# An antibody at the helical face of a YqcC-like protein

An arginine stood on a helix of our target, a YqcC-like domain-containing protein from Alteromonadaceae, carrying a positive charge among largely nonpolar neighbors. Facing it was an antibody Fv, with a heavy chain (HC) and a light chain (LC). Every structure here was computed, and every change in binding reflects a model's assessment of the interface, not a measurement.

Target: MPDSVLLCLNQLETSLKKCNCWQMSEPSAAALASSQPFCVDTLSLPQWLQFILIPRMRALIESGSQLPQKVDIYPYAEESVKQLDIDTGELLTSIKAFDECFPQ

Starting antibody: VH: EVQLVESGGGLVQPGGSLRLSCAASGFTYPLGDDHWVRQAPGKGLEWVGLIVAVIKMEIYDPKFQDRATISADNSKNTAYLQMNSLRAEDTAVYYCARARPLSLAYWGQGTLVTVSS VL: DIQMTQSPSSLSASVGDRVTITCRASRDISNELNWYQQKPGKAPKVLIYYADNLEEGVPSRFSGSGSGTDYTLTISSLQPEDFATYYCLQMYSFAGTFGQGTKVEIK

Folding the sequences together gives this model.
């Protein structure tokens, strides 16, 4: 349901803020224009969640567009956070909850 | 350098199915945010859907959601568009495009699908 | 979904003319607007991203402007190679939407 996805997005935002991953300034245009898929060479997973996933998913819901048929961020996230020197337990939990908003 | 090449187009009868391929080469990461865009003869560009392969996310324009499946195979550096229940109005050149976050930066040459009796 | 209204649908111009093409979105798309050029038999190519950023290798006679719902592509001095069809694309949501296109023809 769109309302449950919005709730999961809010929880994801909250978890990013709690682990001090929520930036006040945007990534550079060069980082957002990366030639690599998923911006893996210029954006960390928290940056991608903050600046790409959350705003575009909110826009998708607000426009009345079709929700994704499938979402499975958690396996990628679990590996990606090993590079971060922070406690990511709550972040990973919120990512798992977000994935579970969609058919598997 | 980097390249996307579509294949699998051709003549199909109404009600039929086919699978288009988008082979990627020269990219550091073989899987990407791949979009499918089509263009009927003499008409404009029409967005079909996308896959964000790393997170297995698929999004479709509603007019295709029940008839189209976009998928990816990492071992072959290839994305696919499966189309079922084809109709004459599905006749078009089909492009794959790989996105950067702010644009559809890389495009294949397109492959023509003709749906006709 | 987000609808894009592009105008004009076609125009005729001479080499050296200043050309403007507009797109209006059905909602605020926060500058997530691209401009593409397409020549017959070829794939589109991106000219402008994020409303006003020029893609590398694109001539400086191309520029983008606008915000919110209203966006404009300008060609300051039209060259022979610029006769093509131009499309806007919103990428504000994951599901993109193209404008219907503007064919720029030689007068």
């Amino acid at each position: 349901m769109p309302d449950s996805v919005l709730l999961c997005l809010n929880q994801l935002e909250t978890s990013l803020k709690k682990c001090n991953c929520w930036q006040m300034s945007e990534p550079s245009a060069a980082a957002l224009a990366s030639s690599q898929p998923f911006c893996v060479d210029t954006l960390s997973l928290p940056q991608w969640l903050q600046f790409i996933l959350i705003p575009r998913m909110r826009a998708l819901i607000e426009s009345g567009s079709q929700l994704p048929q499938k979402v499975d961020i958690y396996p990628y996230a679990e590996e990606s956070v090993k590079q971060l020197d922070i406690d990511t337990g709550e972040l990973l939990t919120s990512i798992k909850a977000f994935d579970e908003c969609f058919p598997q | 350098e980097v390249q996307l090449v579509e294949s699998g187009g051709g003549l199909v009868q109404p009600g039929g199915s086919l699978r288009l391929s988008c082979a990627a080469s020269g990219f550091t990461y073989p899987l990407g945010d791949d979009h499918w865009v089509r263009q009927a003869p003499g008409k404009g560009l029409e967005w079909v859907g996308l896959i964000v392969a790393v997170i297995k996310m698929e999004i479709y324009d509603p007019k295709f959601q029940d008839r189209a499946t976009i998928s990816a195979d990492n071992s072959k550096n290839t994305a696919y568009l499966q189309m079922n229940s084809l109709r004459a109005e599905d006749t078009a050149v089909y492009y794959c495009a790989r996105a950067r976050p702010l644009s559809l930066a890389y495009w294949g040459q397109g492959t023509l699908v003709t749906v006709s009796s | 979904d987000i609808q894009m209204t592009q105008s004009p649908s076609s125009l005729s111009a001479s080499v050296g003319d200043r050309v403007t093409i507009t797109c209006r979105a059905s909602r605020d798309i926060s500058n997530e607007l691209n401009w593409y050029q397409q020549k017959p038999g070829k794939a589109p190519k991106v000219l402008i991203y994020y409303a006003d950023n020029l893609e590398e290798g694109v001539p400086s006679r191309f520029s983008g402007s606008g915000s919110g719902t209203d966006y404009t592509l300008t060609i300051s001095s039209l060259q022979p190679e610029d006769f093509a069809t131009y499309y806007c694309l919103q990428m504000y949501s994951f599901a993109g939407t193209f404008g219907q296109g503007t064919k720029v023809e030689i007068k």

Numbering runs sequentially along each chain, and residues without an HC or LC label belong to the target. That arginine, Arg56, began in a salt bridge with LC Glu32. Each mutant was compared with the baseline, the best design up to that point.

## The CDR3 loops and their surroundings

We start with HC Pro101 to Gly, which left predicted affinity about the same. The proline in CDR-H3 had rested against Leu32 and Cys39, with its backbone hydrogen-bonded to Arg56. Glycine gave up those contacts and formed a backbone hydrogen bond with Ser34, while HC Arg100 let go of Ala33. The more flexible loop apparently found a comparable fit.

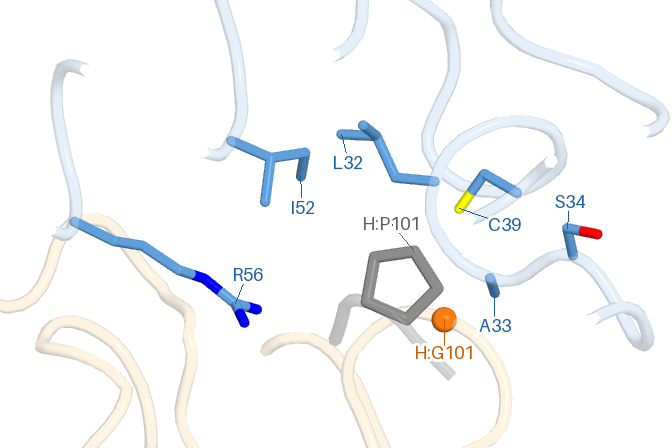
HC Pro101 to Gly near Leu32, Ser34, Cys39 and Arg56, with the old side chain gray, the new one orange and target residues blue. Dashes in these pictures mark polar contacts in a single prediction; only those that persist from model to model count as bonds in the text.

Pairing HC Tyr29 to Asp with LC Ser93 to Glu brought no clear predicted gain or loss. In CDR-H1, the aspartate traded the tyrosine's contacts with Gln36 and Val40 for Thr42. In CDR-L3, the serine had lain against Ala59, and glutamate also reached Leu60 and hydrogen-bonded to Ser63 and Ser65. Either edit could have masked the other.

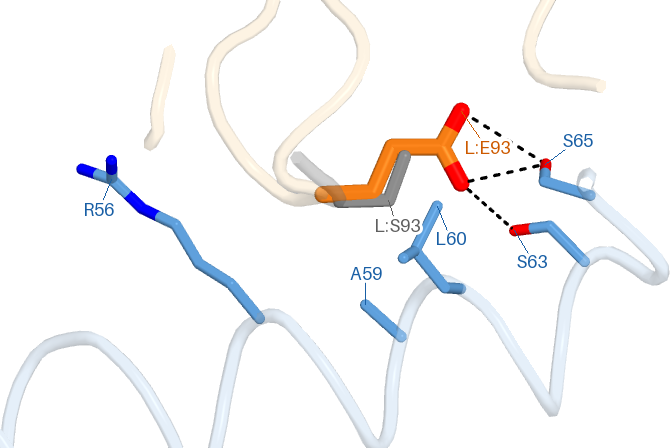
LC Ser93 to Glu beside Ala59, Leu60, Ser63 and Ser65.

LC Tyr92 to Phe was computed to be neutral. Both rings sat against Ala59, so the hydroxyl seemed dispensable at this CDR-L3 position.

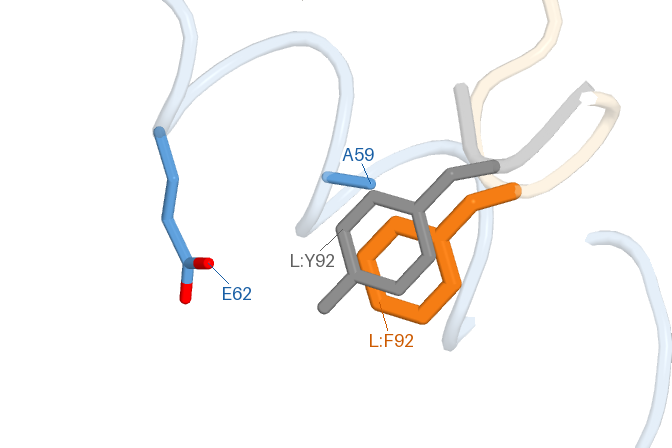
LC Tyr92 to Phe with Ala59 and Glu62.

## CDR-H2 and the helix opposite CDR-L3

The mutant with HC Asp33 to Glu and HC Ile55 to Leu was predicted to bind about as well as the baseline. The CDR-H1 aspartate had only grazed Pro37 and Phe38, whereas the longer glutamate formed a salt bridge with Arg56. In CDR-H2, leucine kept Trp48, Ile73 and the backbone hydrogen bond with Asp72, but exchanged Phe38 for Tyr76. Next door, HC Lys56 lost its salt bridge to Asp72, so gains and losses may have canceled.

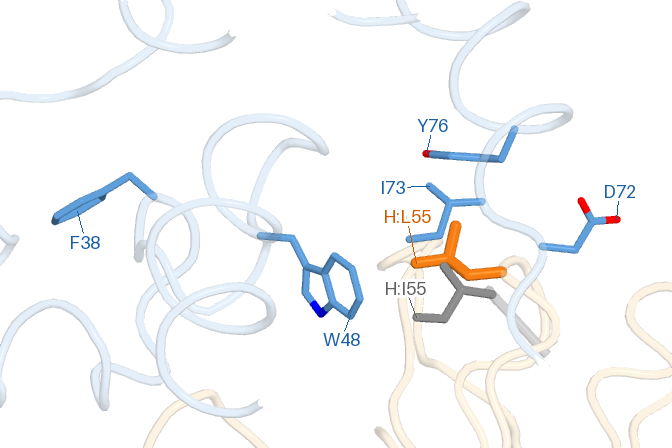
HC Ile55 to Leu among Phe38, Trp48, Asp72, Ile73 and Tyr76.

With LC Ser93 to Arg, predicted affinity decreased sharply. Arginine reached beyond Ala59 to Leu60 and hydrogen-bonded to Ser63 and Ser65, much as glutamate had. However, LC Asp1 lost its backbone hydrogen bond with Ser63. That displacement, or an added positive charge in the vicinity of Arg56, may have outweighed the new contacts.

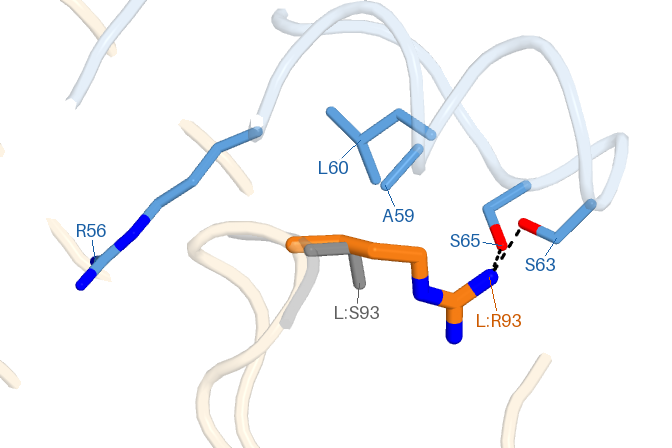
LC Ser93 to Arg with Arg56, Ala59, Leu60, Ser63 and Ser65.

HC Val54 to Arg made little difference to predicted binding. The arginine lay against Phe38 and Tyr76, as the valine had. Its long hydrocarbon stem could plausibly supply similar contact while leaving the charge exposed.

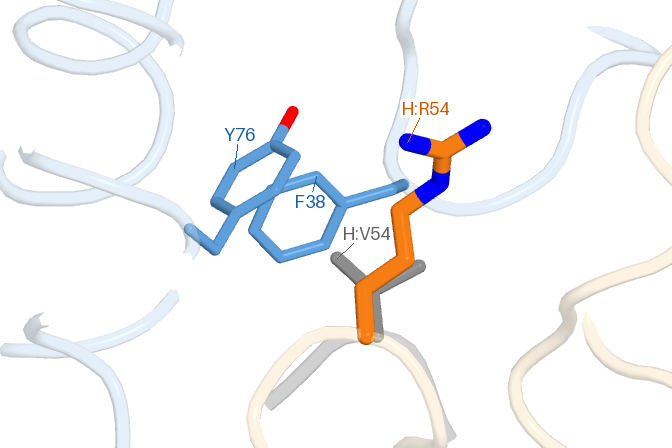
HC Val54 to Arg against Phe38 and Tyr76.

One position along, HC Ile55 to Thr produced a large predicted loss. Threonine retained the backbone hydrogen bond with Asp72 and the contact with Ile73, but no longer met Phe38 or Trp48. A polar hydroxyl was probably a poor match for this hydrophobic patch, and the backbone bond alone did not make up for it.

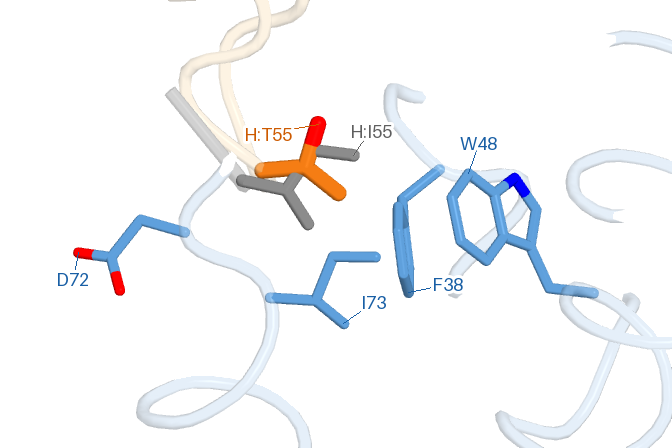
HC Ile55 to Thr with Phe38, Trp48, Asp72 and Ile73.

For LC Ser93 to Tyr, predicted affinity held steady. The ring added Leu60 to the existing Ala59 contact, while over in CDR-H3, HC Arg100 lost its hold on Ala33. Since tyrosine fit, bulk alone seemed an unlikely explanation for the arginine result.

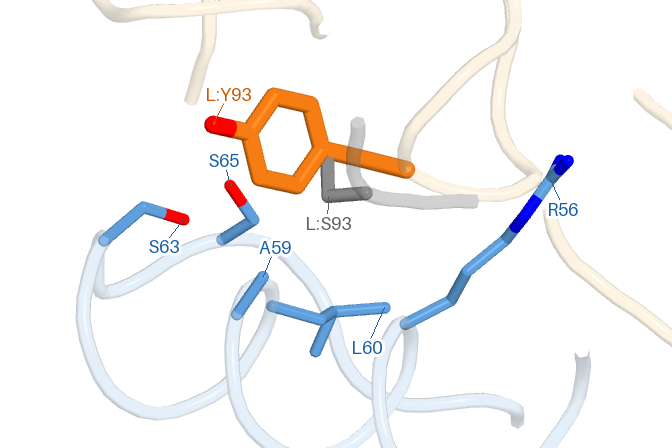
LC Ser93 to Tyr beside Ala59 and Leu60.

## The CDR1 loops and the rim of the site

Together, HC Thr28 to Leu and LC Arg27 to His were computed to be neither favorable nor unfavorable. Leucine settled against Gln36, which threonine had only brushed. Histidine gave up the arginine's salt bridge with Glu62 and touched Ser63 instead. Either these edge contacts mattered little or their effects balanced.

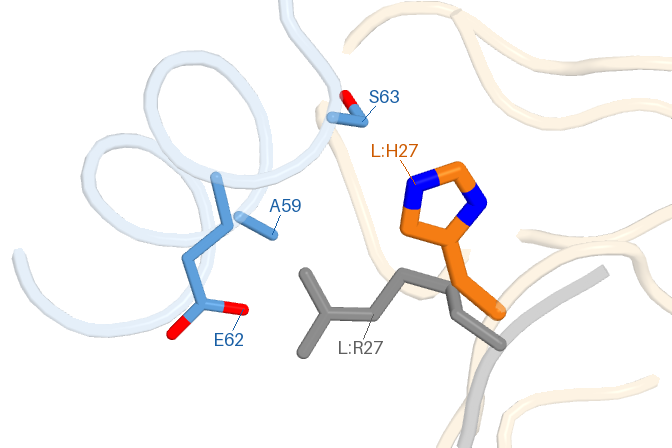
LC Arg27 to His near Glu62 and Ser63.

HC Asp33 to Glu, this time alone, was predicted to bind better and became the new baseline. One extra methylene let the carboxylate leave its marginal position near Pro37 and Phe38 and pair with Arg56. HC Tyr29 also gained contact with Thr42 and hydrogen-bonded to the backbone of Leu43, although the HC lost contacts with Gln69. The salt bridge was the likeliest source of the gain, and the result suggested that leucine at HC position 55 had earlier offset it.

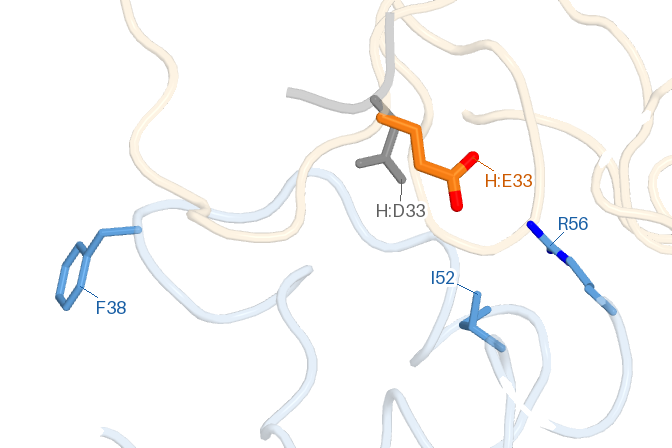
HC Asp33 to Glu with Phe38, Ile52 and Arg56.

On this baseline, HC Ile55 to Val was expected to leave affinity essentially unchanged. Valine preserved the contacts with Trp48 and Ile73 and the backbone bond with Asp72, and added Tyr76. Because valine and threonine are close in size and shape, this pointed to polarity as threonine's problem, though the two were tried on different baselines.

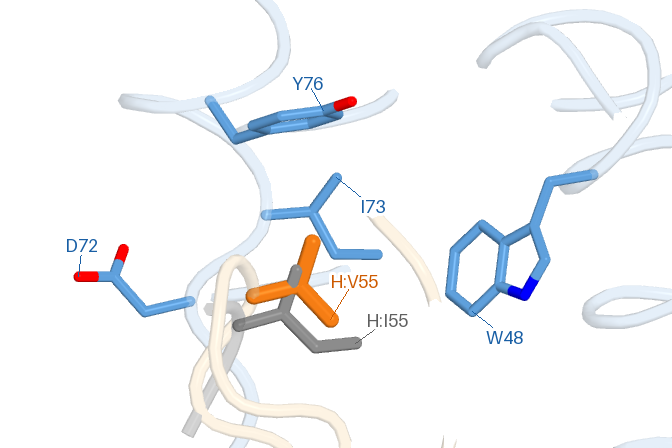
HC Ile55 to Val with Trp48, Asp72, Ile73 and Tyr76.

LC Asn53 to His had no appreciable effect on predicted affinity. The CDR-L2 asparagine had skimmed Ala29 and Ala30, and histidine leaned more firmly on Ala29. So small a patch probably had little to offer.

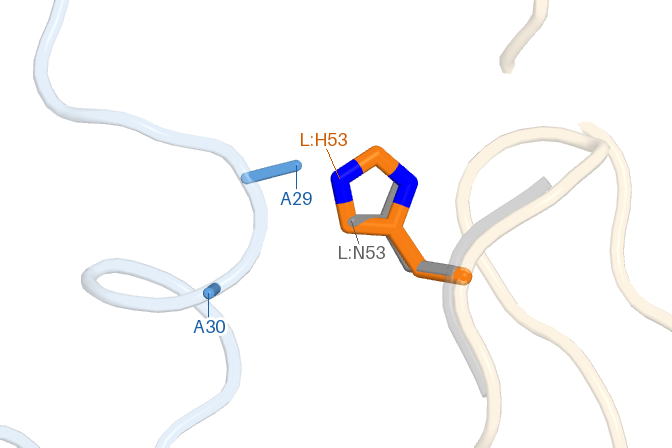
LC Asn53 to His near Ala29 and Ala30.

Combining HC Tyr106 to Asn with LC Ser93 to Arg was computed to be unfavorable. The CDR-H3 tyrosine had only glanced Asp41, and asparagine made no lasting target contact. Arginine again bonded to Ser63 and Ser65, and again LC Asp1 lost its bond to Ser63. The backbone of LC Met91 also released Arg56. Given its earlier result alone, the arginine was the likelier cause.

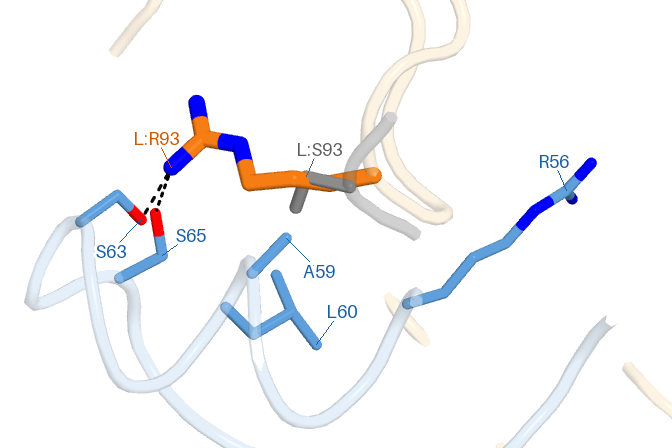
LC Ser93 to Arg near Arg56, Leu60, Ser63 and Ser65.

## Around Arg56 and the neighboring loop

The mutant carrying HC Glu33 to Asp and LC Glu32 to Asn was predicted to bind worse. Shortening the HC side chain removed its salt bridge with Arg56. The LC glutamate was by now only loosely in touch with Arg56, and asparagine remained so. The edits were not separated here, but the loss fit the idea that the HC acid needed glutamate's reach.

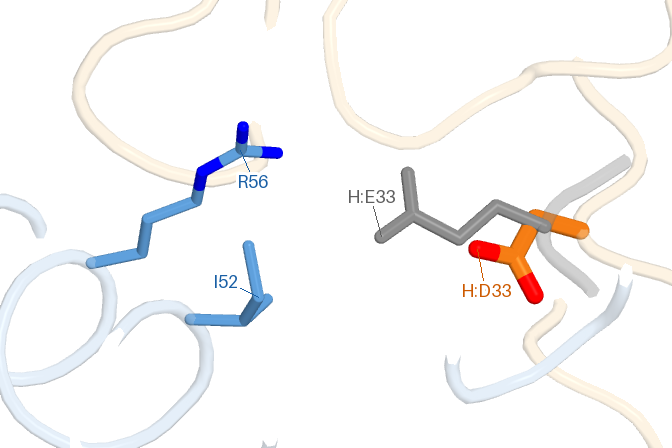
HC Glu33 to Asp with Ile52 and Arg56.

HC Leu102 to Ile together with LC Glu32 to Trp gave a predicted gain, and both edits entered the baseline. In CDR-H3, isoleucine kept Leu32 and swapped Ala29 for Ala33. In CDR-L1, tryptophan replaced a marginal contact with packing against Ile52 and Arg56. An indole can cover a hydrophobic side chain while lying alongside an arginine, which may have suited this spot once HC Glu33 supplied the countercharge. HC Tyr29 also shifted from Thr42 and Leu43 toward Pro37. Neither edit was tried alone, so the credit belonged to the pair.

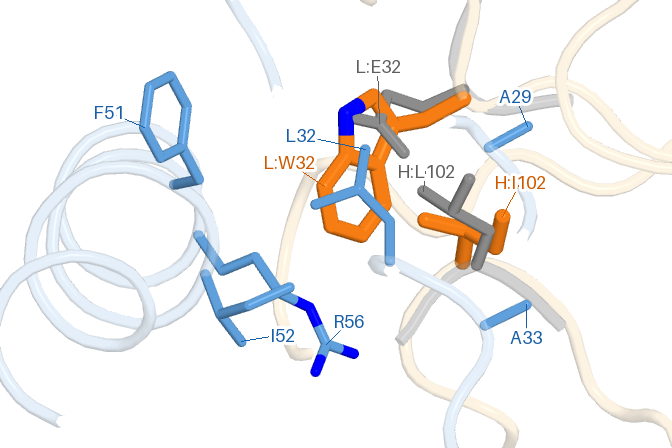
HC Leu102 to Ile and LC Glu32 to Trp with Ala29, Leu32, Ala33, Ile52 and Arg56.

LC Ser93 to Leu was expected to reduce affinity. Leucine touched Ala59 and Leu60, just as the tolerated tyrosine had, so the local contacts did not explain the result. Elsewhere, the salt bridge between HC Glu33 and Arg56 disappeared, which may have contributed.

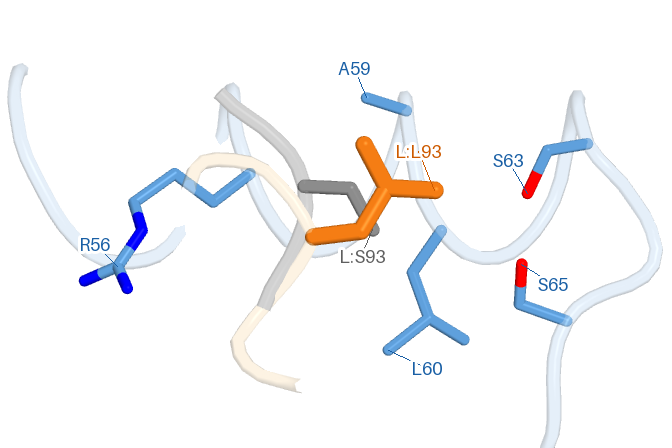
LC Ser93 to Leu with Arg56, Ala59 and Leu60.

With HC Tyr29 to Asn, predicted binding stayed level. Asparagine kept Pro37 and dropped Gln36. The tyrosine had changed partners from one mutant to another, and its ring seemed to provide no essential anchor.

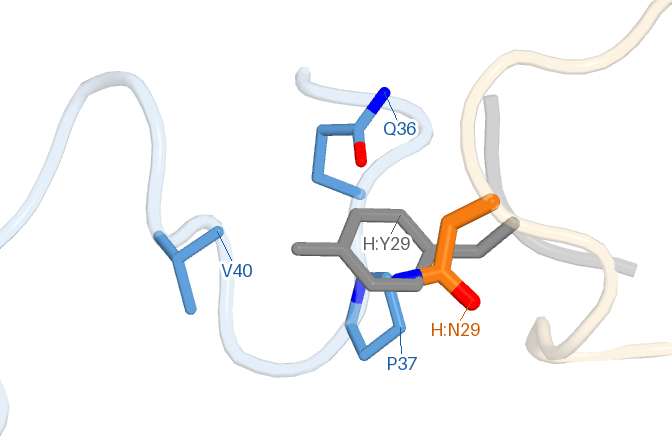
HC Tyr29 to Asn near Gln36 and Pro37.

## The whole interface

The best design carried HC Asp33 to Glu, HC Leu102 to Ile and LC Glu32 to Trp. It was predicted to bind far better than the starting antibody, with a confidently modelled interface.

Final antibody: VH: EVQLVESGGGLVQPGGSLRLSCAASGFTYPLGEDHWVRQAPGKGLEWVGLIVAVIKMEIYDPKFQDRATISADNSKNTAYLQMNSLRAEDTAVYYCARARPISLAYWGQGTLVTVSS VL: DIQMTQSPSSLSASVGDRVTITCRASRDISNWLNWYQQKPGKAPKVLIYYADNLEEGVPSRFSGSGSGTDYTLTISSLQPEDFATYYCLQMYSFAGTFGQGTKVEIK

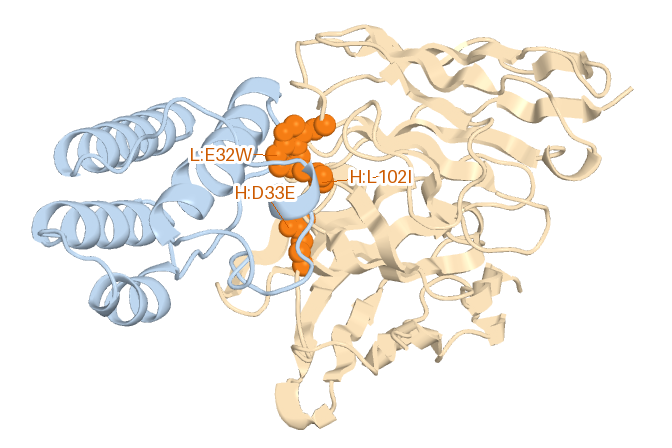
The final complex, with the target pale blue, the antibody pale orange and side chains that differ from the start as orange spheres.

So what did this target want? The predictions favored surrounding Arg56, above all with an acid long enough to reach it, glutamate at HC position 33. They also favored the combination of tryptophan at LC position 32, against Ile52 and Arg56, and isoleucine at HC position 102, against Leu32 and Ala33. LC Phe94, never varied, lay against Arg56 and Met57.

At the hydrophobic patch around Phe38, Trp48 and Ile73, the predictions favored a nonpolar side chain at HC position 55, isoleucine or valine, with its backbone bonded to Asp72. Beside Ala59, no replacement improved on the small LC Ser93, while HC positions 29, 54 and 101 and LC positions 53 and 92 tolerated the substitutions tried.

The predictions argued against polar threonine at HC position 55, arginine or leucine at LC position 93, and shortening HC Glu33. Extra contacts around the rim were not, by themselves, enough to raise predicted affinity.